Client: My target is an ImmA/IrrE family metallo-endopeptidase from Corynebacterium, possibly just one domain. The site mixes greasy leucines with acidic side chains and exposed backbone. How does a nanobody satisfy all three?

The target: MTKSLHDLATLHHIHITWHTGGPKGAWLPSTRQISLRADMSDTQTLCTLAHELGHALQRHHACSDGKQERQADKWAANTLITIDEYAQAELLHDGHPGAIADELGVTRHLVEAWQSIYENQLTLRKAA

The starting nanobody: EVQLVESGGGLVQAGGSLRLSCVASGITIGRNLMAWYRQPPGNERDWVATIKRDVSIYADSVKGRFTVSRDNAKNTLYLQMNSLEPEDTATYYCWDDKAKIWGQGTLVTVSS

This is the structural model for those sequences.
Amino acid sequence: MTKSLHDLATLHHIHITWHTGGPKGAWLPSTRQISLRADMSDTQTLCTLAHELGHALQRHHACSDGKQERQADKWAANTLITIDEYAQAELLHDGHPGAIADELGVTRHLVEAWQSIYENQLTLRKAA
Amino acid sequence: EVQLVESGGGLVQAGGSLRLSCVASGITIGRNLMAWYRQPPGNERDWVATIKRDVSIYADSVKGRFTVSRDNAKNTLYLQMNSLEPEDTATYYCWDDKAKIWGQGTLVTVSS
Repeated sequence: MTKSLHDLATLHHIHITWHTGGPKGAWLPSTRQISLRADMSDTQTLCTLAHELGHALQRHHACSDGKQERQADKWAANTLITIDEYAQAELLHDGHPGAIADELGVTRHLVEAWQSIYENQLTLRKAA
Repeated sequence: EVQLVESGGGLVQAGGSLRLSCVASGITIGRNLMAWYRQPPGNERDWVATIKRDVSIYADSVKGRFTVSRDNAKNTLYLQMNSLEPEDTATYYCWDDKAKIWGQGTLVTVSS
């Protein structure tokens, strides 16, 4: 079943707008807006919107720090990448994040975030 | 050979509906990021909708009216277009990001 990120934004009273120039995306908590740069690829647009929704749903402030950026990346990665599809792509590409990103239709940055999440999961669960 | 072939376009009155299909051959579309674009007469190609796996996003001009989906068993991407307006008149193109290919397009004409 298809899950619209626009429907999710609407459910949470988040407005999506577009801008030219500047950052790929912005979460603007004072007006509950996500603004996306208009000149991005399909992959960049999808990943950027998921990232900004990560900020919005976690109620981050406008000038996010490194922790808030990682939390937004974690949300986007969990939303756009499953462990099954990642495992298949990793096998095909020997863990190379650029090739995995192209295989999965996401940005390299998001693959690197996903890889970091997997490593943290193993750390939290402790080695057996 | 990898191909995308769109179909389902035609003439429809405003307020009507159409369902476009994009059948892929030579590639499995399963999880690929895919998109619909449209080119109105005399204008540039505009983005309409994107799907990656089961997650989708839409251009403001079509959200709430259009739905992108796919059927992996049929290797087919769909665009369900409801509440059509004359401004939706365009040639609609399917895009597969993994293969970096376009389909040949299917014409949709919405009359008032």

Consultant: Initially, CDR2 runs along the target's N-terminal segment and meets its leucines, while CDR1, CDR3 and the framework approach acidic residues. All structures and binding outcomes here are computed from models, not measured. Numbering is sequential along each chain, not an antibody scheme.

Client: In the binder's CDR2, V55 touches target L5 and L80, while S56 pairs backbones with K3 and L5. Is V55I/S56T predicted to bind more tightly?

Consultant: Yes, more tightly, by prediction. I55 additionally reaches target T79, and T56 touches T2. Fuller packing may explain it, though neither change is isolated. This becomes the parent sequence, the one to beat.

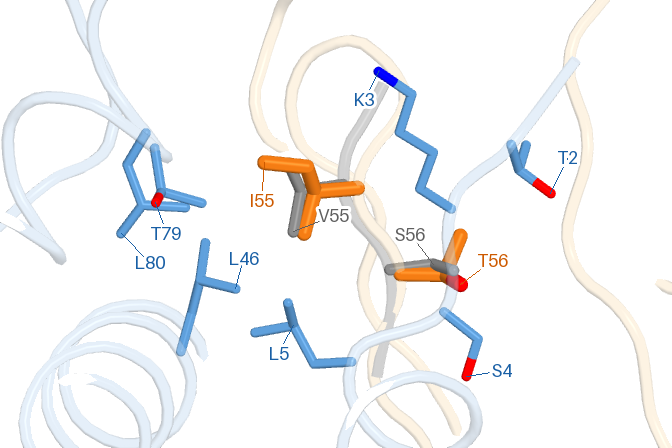
V55I/S56T near target T2, L5, T79 and L80, with old side chains gray, new ones orange and target residues blue. The close-ups each come from a single predicted structure, whose polar contacts are dashed; the text follows the consensus of the predictions, so the two can differ.

Client: Binder A35, in CDR1, rests against target D42, and T56 against T2. Characterise A35T/T56S.

Consultant: Greatly improved predicted binding, so both carry forward. T35 hydrogen-bonds to D42, while the restored serine keeps the backbone pairing. Giving that carboxylate a hydroxyl partner is the plausible gain, although it isn't tested alone.

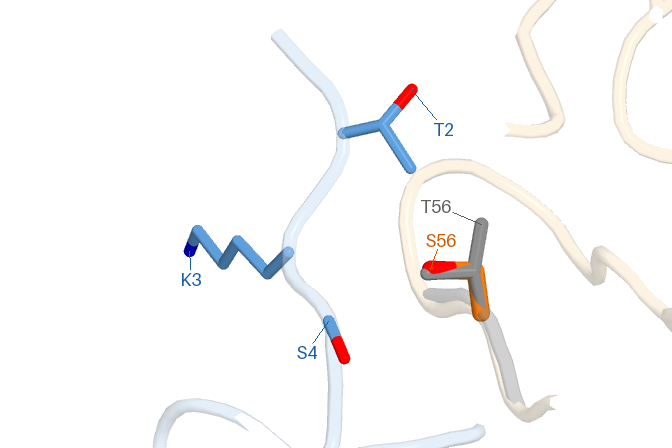
T56S beside target T2, K3 and S4.

Client: Binder K52 touches target L46 and V106, bonds to the L80 and L104 backbone, and salt-bridges E85. I55 sits against L5 and L80. Your verdict on K52F/I55V?

Consultant: A major hindrance, in the model. No reliable docking emerges. Valine works in the starting design, so I suspect phenylalanine, which cannot replace lysine's polar bonds.

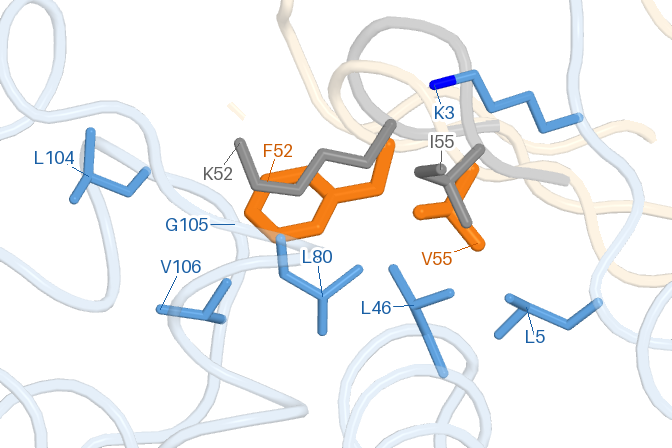
K52F/I55V overlaid on the parent's pose, near target L5, L46, L80 and L104.

Client: Binder T50 lies against target D42, and I51 grazes T2. Rate T50K/I51Y.

Consultant: Predicted to hurt badly. The complex has no dependable arrangement. Lysine might seem suited to an aspartate, but either larger side chain could crowd its surroundings.

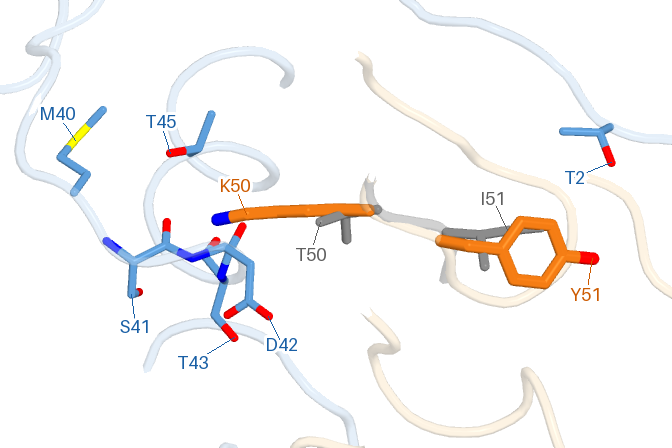
T50K/I51Y overlaid on the parent's pose, near target T2 and D42.

Client: In CDR3, binder D97 sits close to target D42. Would D97G be expected to raise or lower predicted binding?

Consultant: Raise it, the model predicts. Glycine makes no lasting target contact, and framework W47 now touches target T45. Relief of repulsion between two acids is the probable reason. D97G joins the parent sequence.

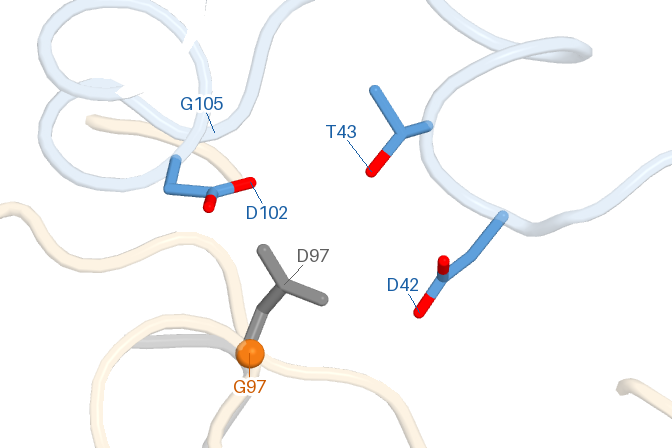
D97G near target D42 and T43.

Client: Binder L33, in CDR1, contacts target T43 and G105, and K98 salt-bridges E103. Would L33Y/K98G hurt the modelled grip?

Consultant: Yes, predicted binding weakens. Y33 trades T43 for D42, and G98 loses the bridge. Binder N32 gains bonds to the D102 and E103 backbone, but K52 loses its L80 bond, and W47 and T50 lose packing. Those losses apparently outweigh the gains.

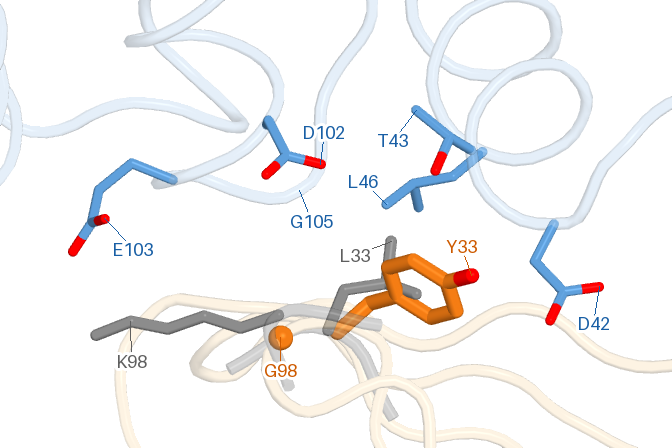
L33Y/K98G near target D42, T43, E103 and G105.

Client: Binder R53 bonds to the target's T79 and L80 backbone and salt-bridges E85. D54 pairs with K3 through backbone and charge. Is R53I/D54N expected to bind more tightly?

Consultant: No, about as tightly, the model suggests, so the parent sequence stays. I53 nestles against L80, I81 and T82, while N54 keeps the backbone pairing and bonds to M1's backbone. These may offset the lost salt bridges.

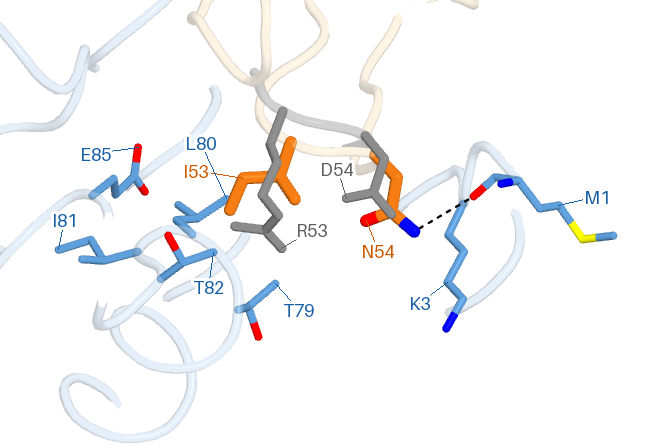
R53I/D54N near target M1, K3, L80, T82 and E85.

Client: Back to binder K98, the partner of target E103. Characterise K98H alone.

Consultant: Severely impaired binding is predicted, with no convincing pose. Histidine is shorter and mostly neutral, so a poor partner for glutamate. The glycine variant still docks, though, so losing the bridge is probably not the whole explanation.

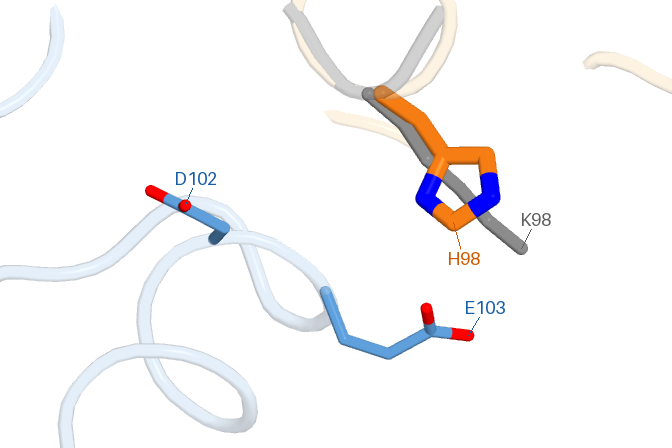
K98H overlaid on the parent's pose, beside target D102 and E103.

Client: Binder I57 sits among target L5, T45 and L46. Is I57L a help, a hindrance or neither?

Consultant: A large predicted hindrance. Leucine gains H6 and L49 but leaves L5, and binder W47 loses T45. With size unchanged, the branching pattern seems to matter.

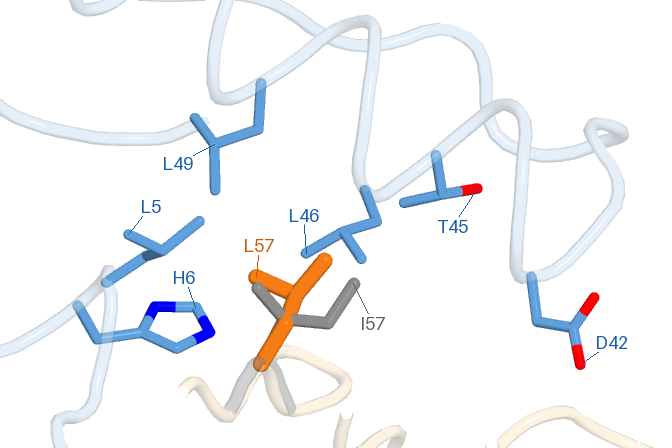
I57L among target L5, H6, T45, L46 and L49.

Client: Binder Y58 lies against target H6 and bonds to it through its own backbone. How do you rate Y58L?

Consultant: It hurts, by prediction. Both H6 contacts persist, but binder D54 loses its salt bridge to K3. Perhaps a flat ring suits histidine better.

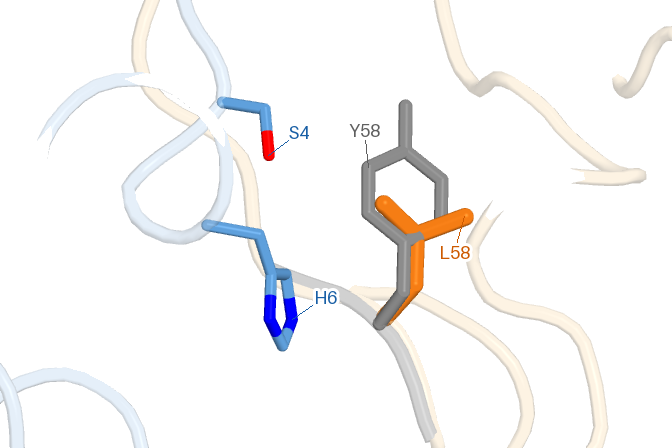
Y58L beside target S4 and H6.

Client: Binder L33 meets target T43 and G105, and T50 meets D42. Which way would L33P/T50V move predicted binding?

Consultant: Sharply down, as computed, with no trustworthy complex. Proline could distort the backbone, and valine removes a hydroxyl near an acid. Either might be responsible.

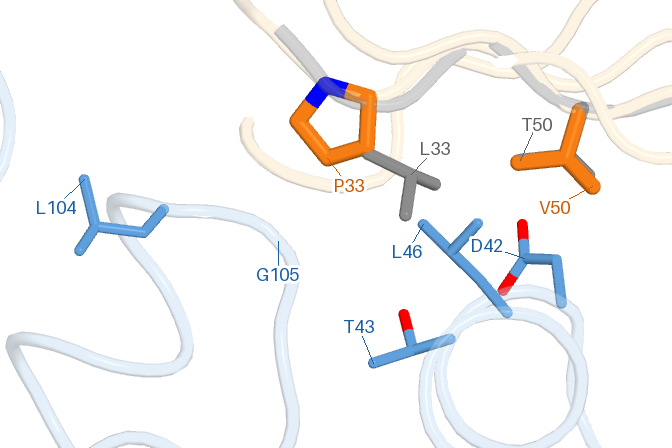
L33P/T50V overlaid on the parent's pose, near target D42, T43 and G105.

Client: Binder I51 only brushes target T2, while S56 pairs backbones with K3 and L5. Would I51V/S56N weaken the modelled hold?

Consultant: Yes, the predicted loss is large. The model finds no settled pose. Asparagine may disturb the pairing, or I51 may support the nanobody's fold, but the contacts don't decide it.

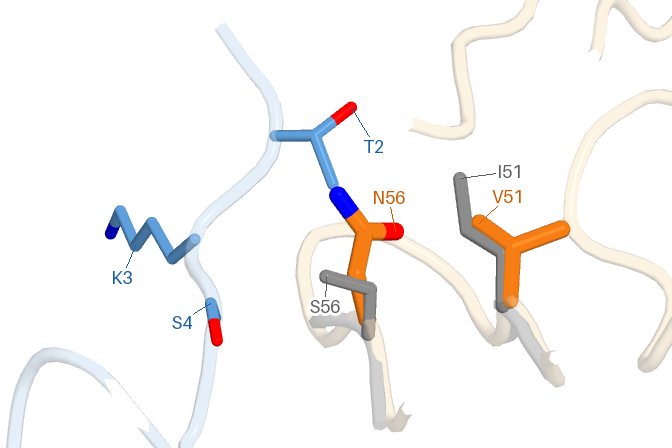
I51V/S56N overlaid on the parent's pose, beside target T2, K3 and S4.

Client: Binder T35 hydrogen-bonds to target D42, and K52 engages L80, L104 and E85. Is T35A/K52R expected to be a tighter binder?

Consultant: No, it is predicted to be far weaker and doesn't dock convincingly. Alanine gives up the hydroxyl, yet earlier designs dock with it, so arginine's broader tip may also fit poorly.

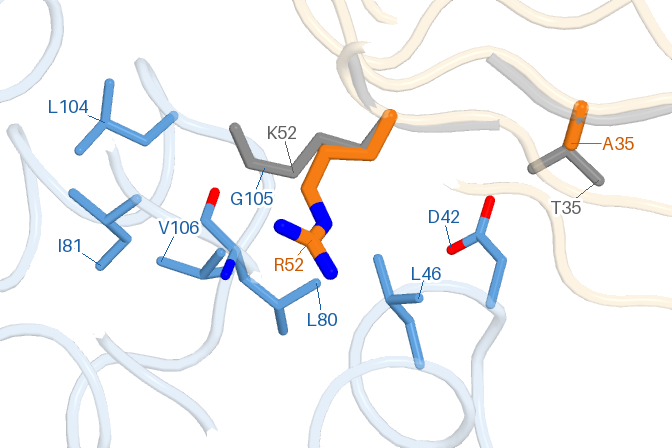
T35A/K52R overlaid on the parent's pose, near target D42, L80 and L104.

Client: Again binder Y58, against target H6. What is the outcome of Y58F?

Consultant: Essentially unchanged predicted binding, and the parent sequence keeps tyrosine. Phenylalanine preserves both H6 contacts. Taken with the leucine variant, this suggests the ring matters and the hydroxyl is dispensable.

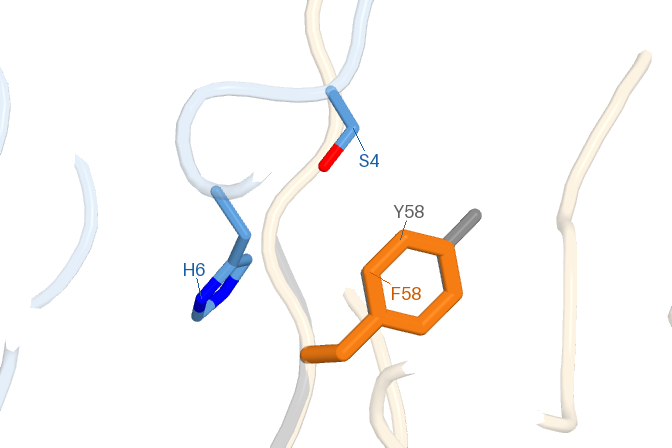
Y58F beside target S4 and H6.

Client: Binder I57 contacts target L5, T45 and L46, and K98 pairs with E103. Your verdict on I57V/K98R?

Consultant: A serious hindrance, as modelled. No credible pose appears. Valine may underfill the hydrophobic patch, or arginine may offer its charge in an unsuitable geometry.

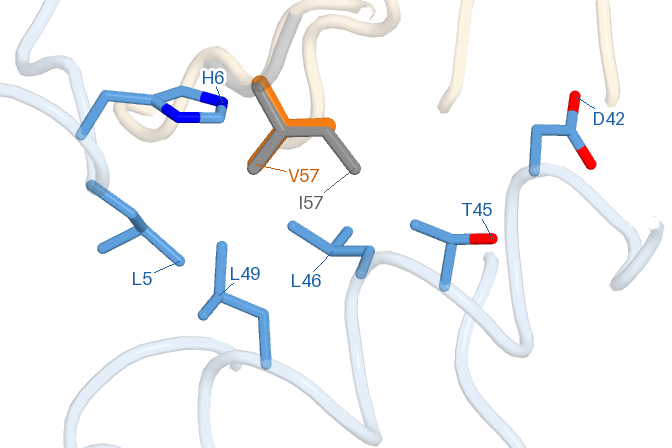
I57V overlaid on the parent's pose, among target L5, T45 and L46.

Client: Binder D54 salt-bridges target K3, and both it and S56 pair with the target's backbone. Does D54N/S56D help or hurt?

Consultant: It is expected to hurt greatly. N54 hardly reaches K3, while D56 keeps its pairing and adds contacts with S4. Since N54 is tolerated alongside I53, aspartate at 56 may be unsettling this stretch.

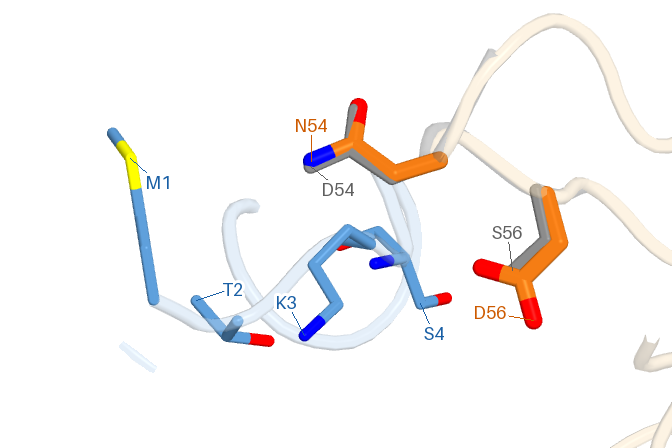
D54N/S56D beside target M1, T2, K3 and S4.

Client: Binder I51 skims target T2, and I55 touches L5, T79 and L80. Should I51Y/I55L raise or lower predicted binding?

Consultant: It is predicted to lower it steeply. The docking is unresolved. Both variants with Y51 behave this way, which casts suspicion on tyrosine without clearing leucine.

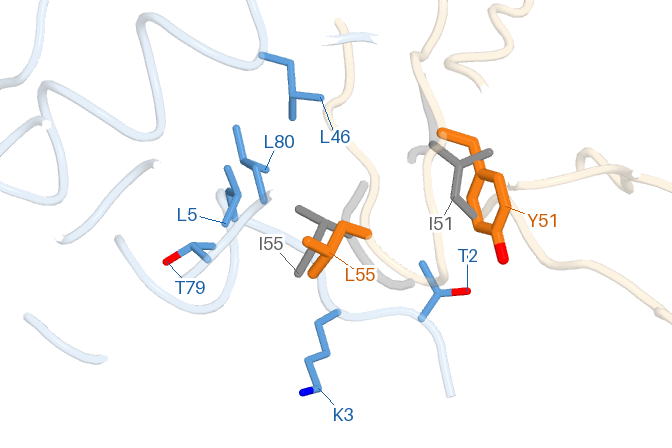
I51Y/I55L overlaid on the parent's pose, near target T2, L5, T79 and L80.

Client: Binder R53 engages target T79, L80, T82 and E85, and Y58 lies on H6. Would R53Y/Y58V be expected to cost grip?

Consultant: Yes, a great deal, by prediction. Y53 makes extensive contacts from L80 to E85, and V58 still touches H6. However, binder D54 loses its K3 salt bridge, and I57 loses L5 and T45. Removing the ring at 58 may again contribute.

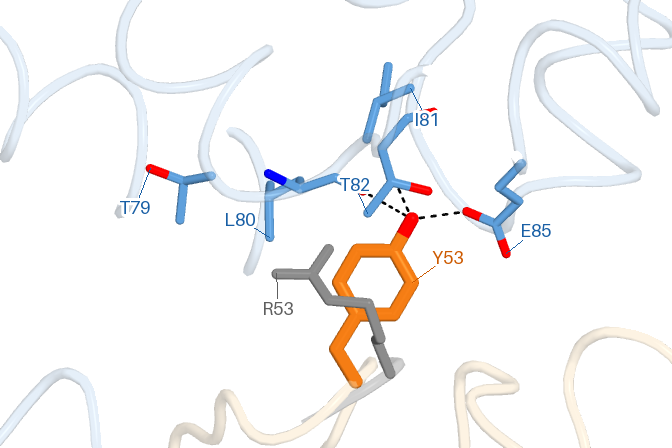
R53Y near target T79, L80, I81, T82 and E85.

Client: Which design comes out best overall?

Consultant: The one carrying A35T/V55I/D97G, with a confidently modelled interface and far better predicted binding than the start.

Its sequence: EVQLVESGGGLVQAGGSLRLSCVASGITIGRNLMTWYRQPPGNERDWVATIKRDISIYADSVKGRFTVSRDNAKNTLYLQMNSLEPEDTATYYCWDGKAKIWGQGTLVTVSS

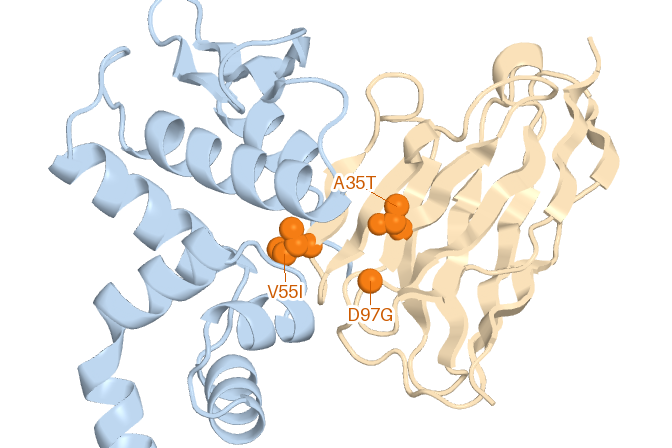
The final complex, with the target pale blue, the binder pale orange and side chains differing from the start as orange spheres.

Client: So what does this target want from a binder?

Consultant: The predictions favor a CDR2 that pairs backbones with target K3 and L5 through binder positions 54 and 56, with serine or threonine at 56. They favor isoleucines at 55 and 57 against the target's leucines, and an aromatic ring at 58 against H6. Binder K52 serves the L80 and L104 backbone and E85, while K98 serves E103. Around target D42, they favor hydroxyl partners, T35 and Y37, and no acid at 97.

Positions 53 and 54 show some latitude. Otherwise, the predictions argue against histidine at 98, leucine at 57 and aliphatic residues at 58. On weaker evidence from paired changes, they also discourage replacing L33, T50, I51 or K52, even with chemically similar residues.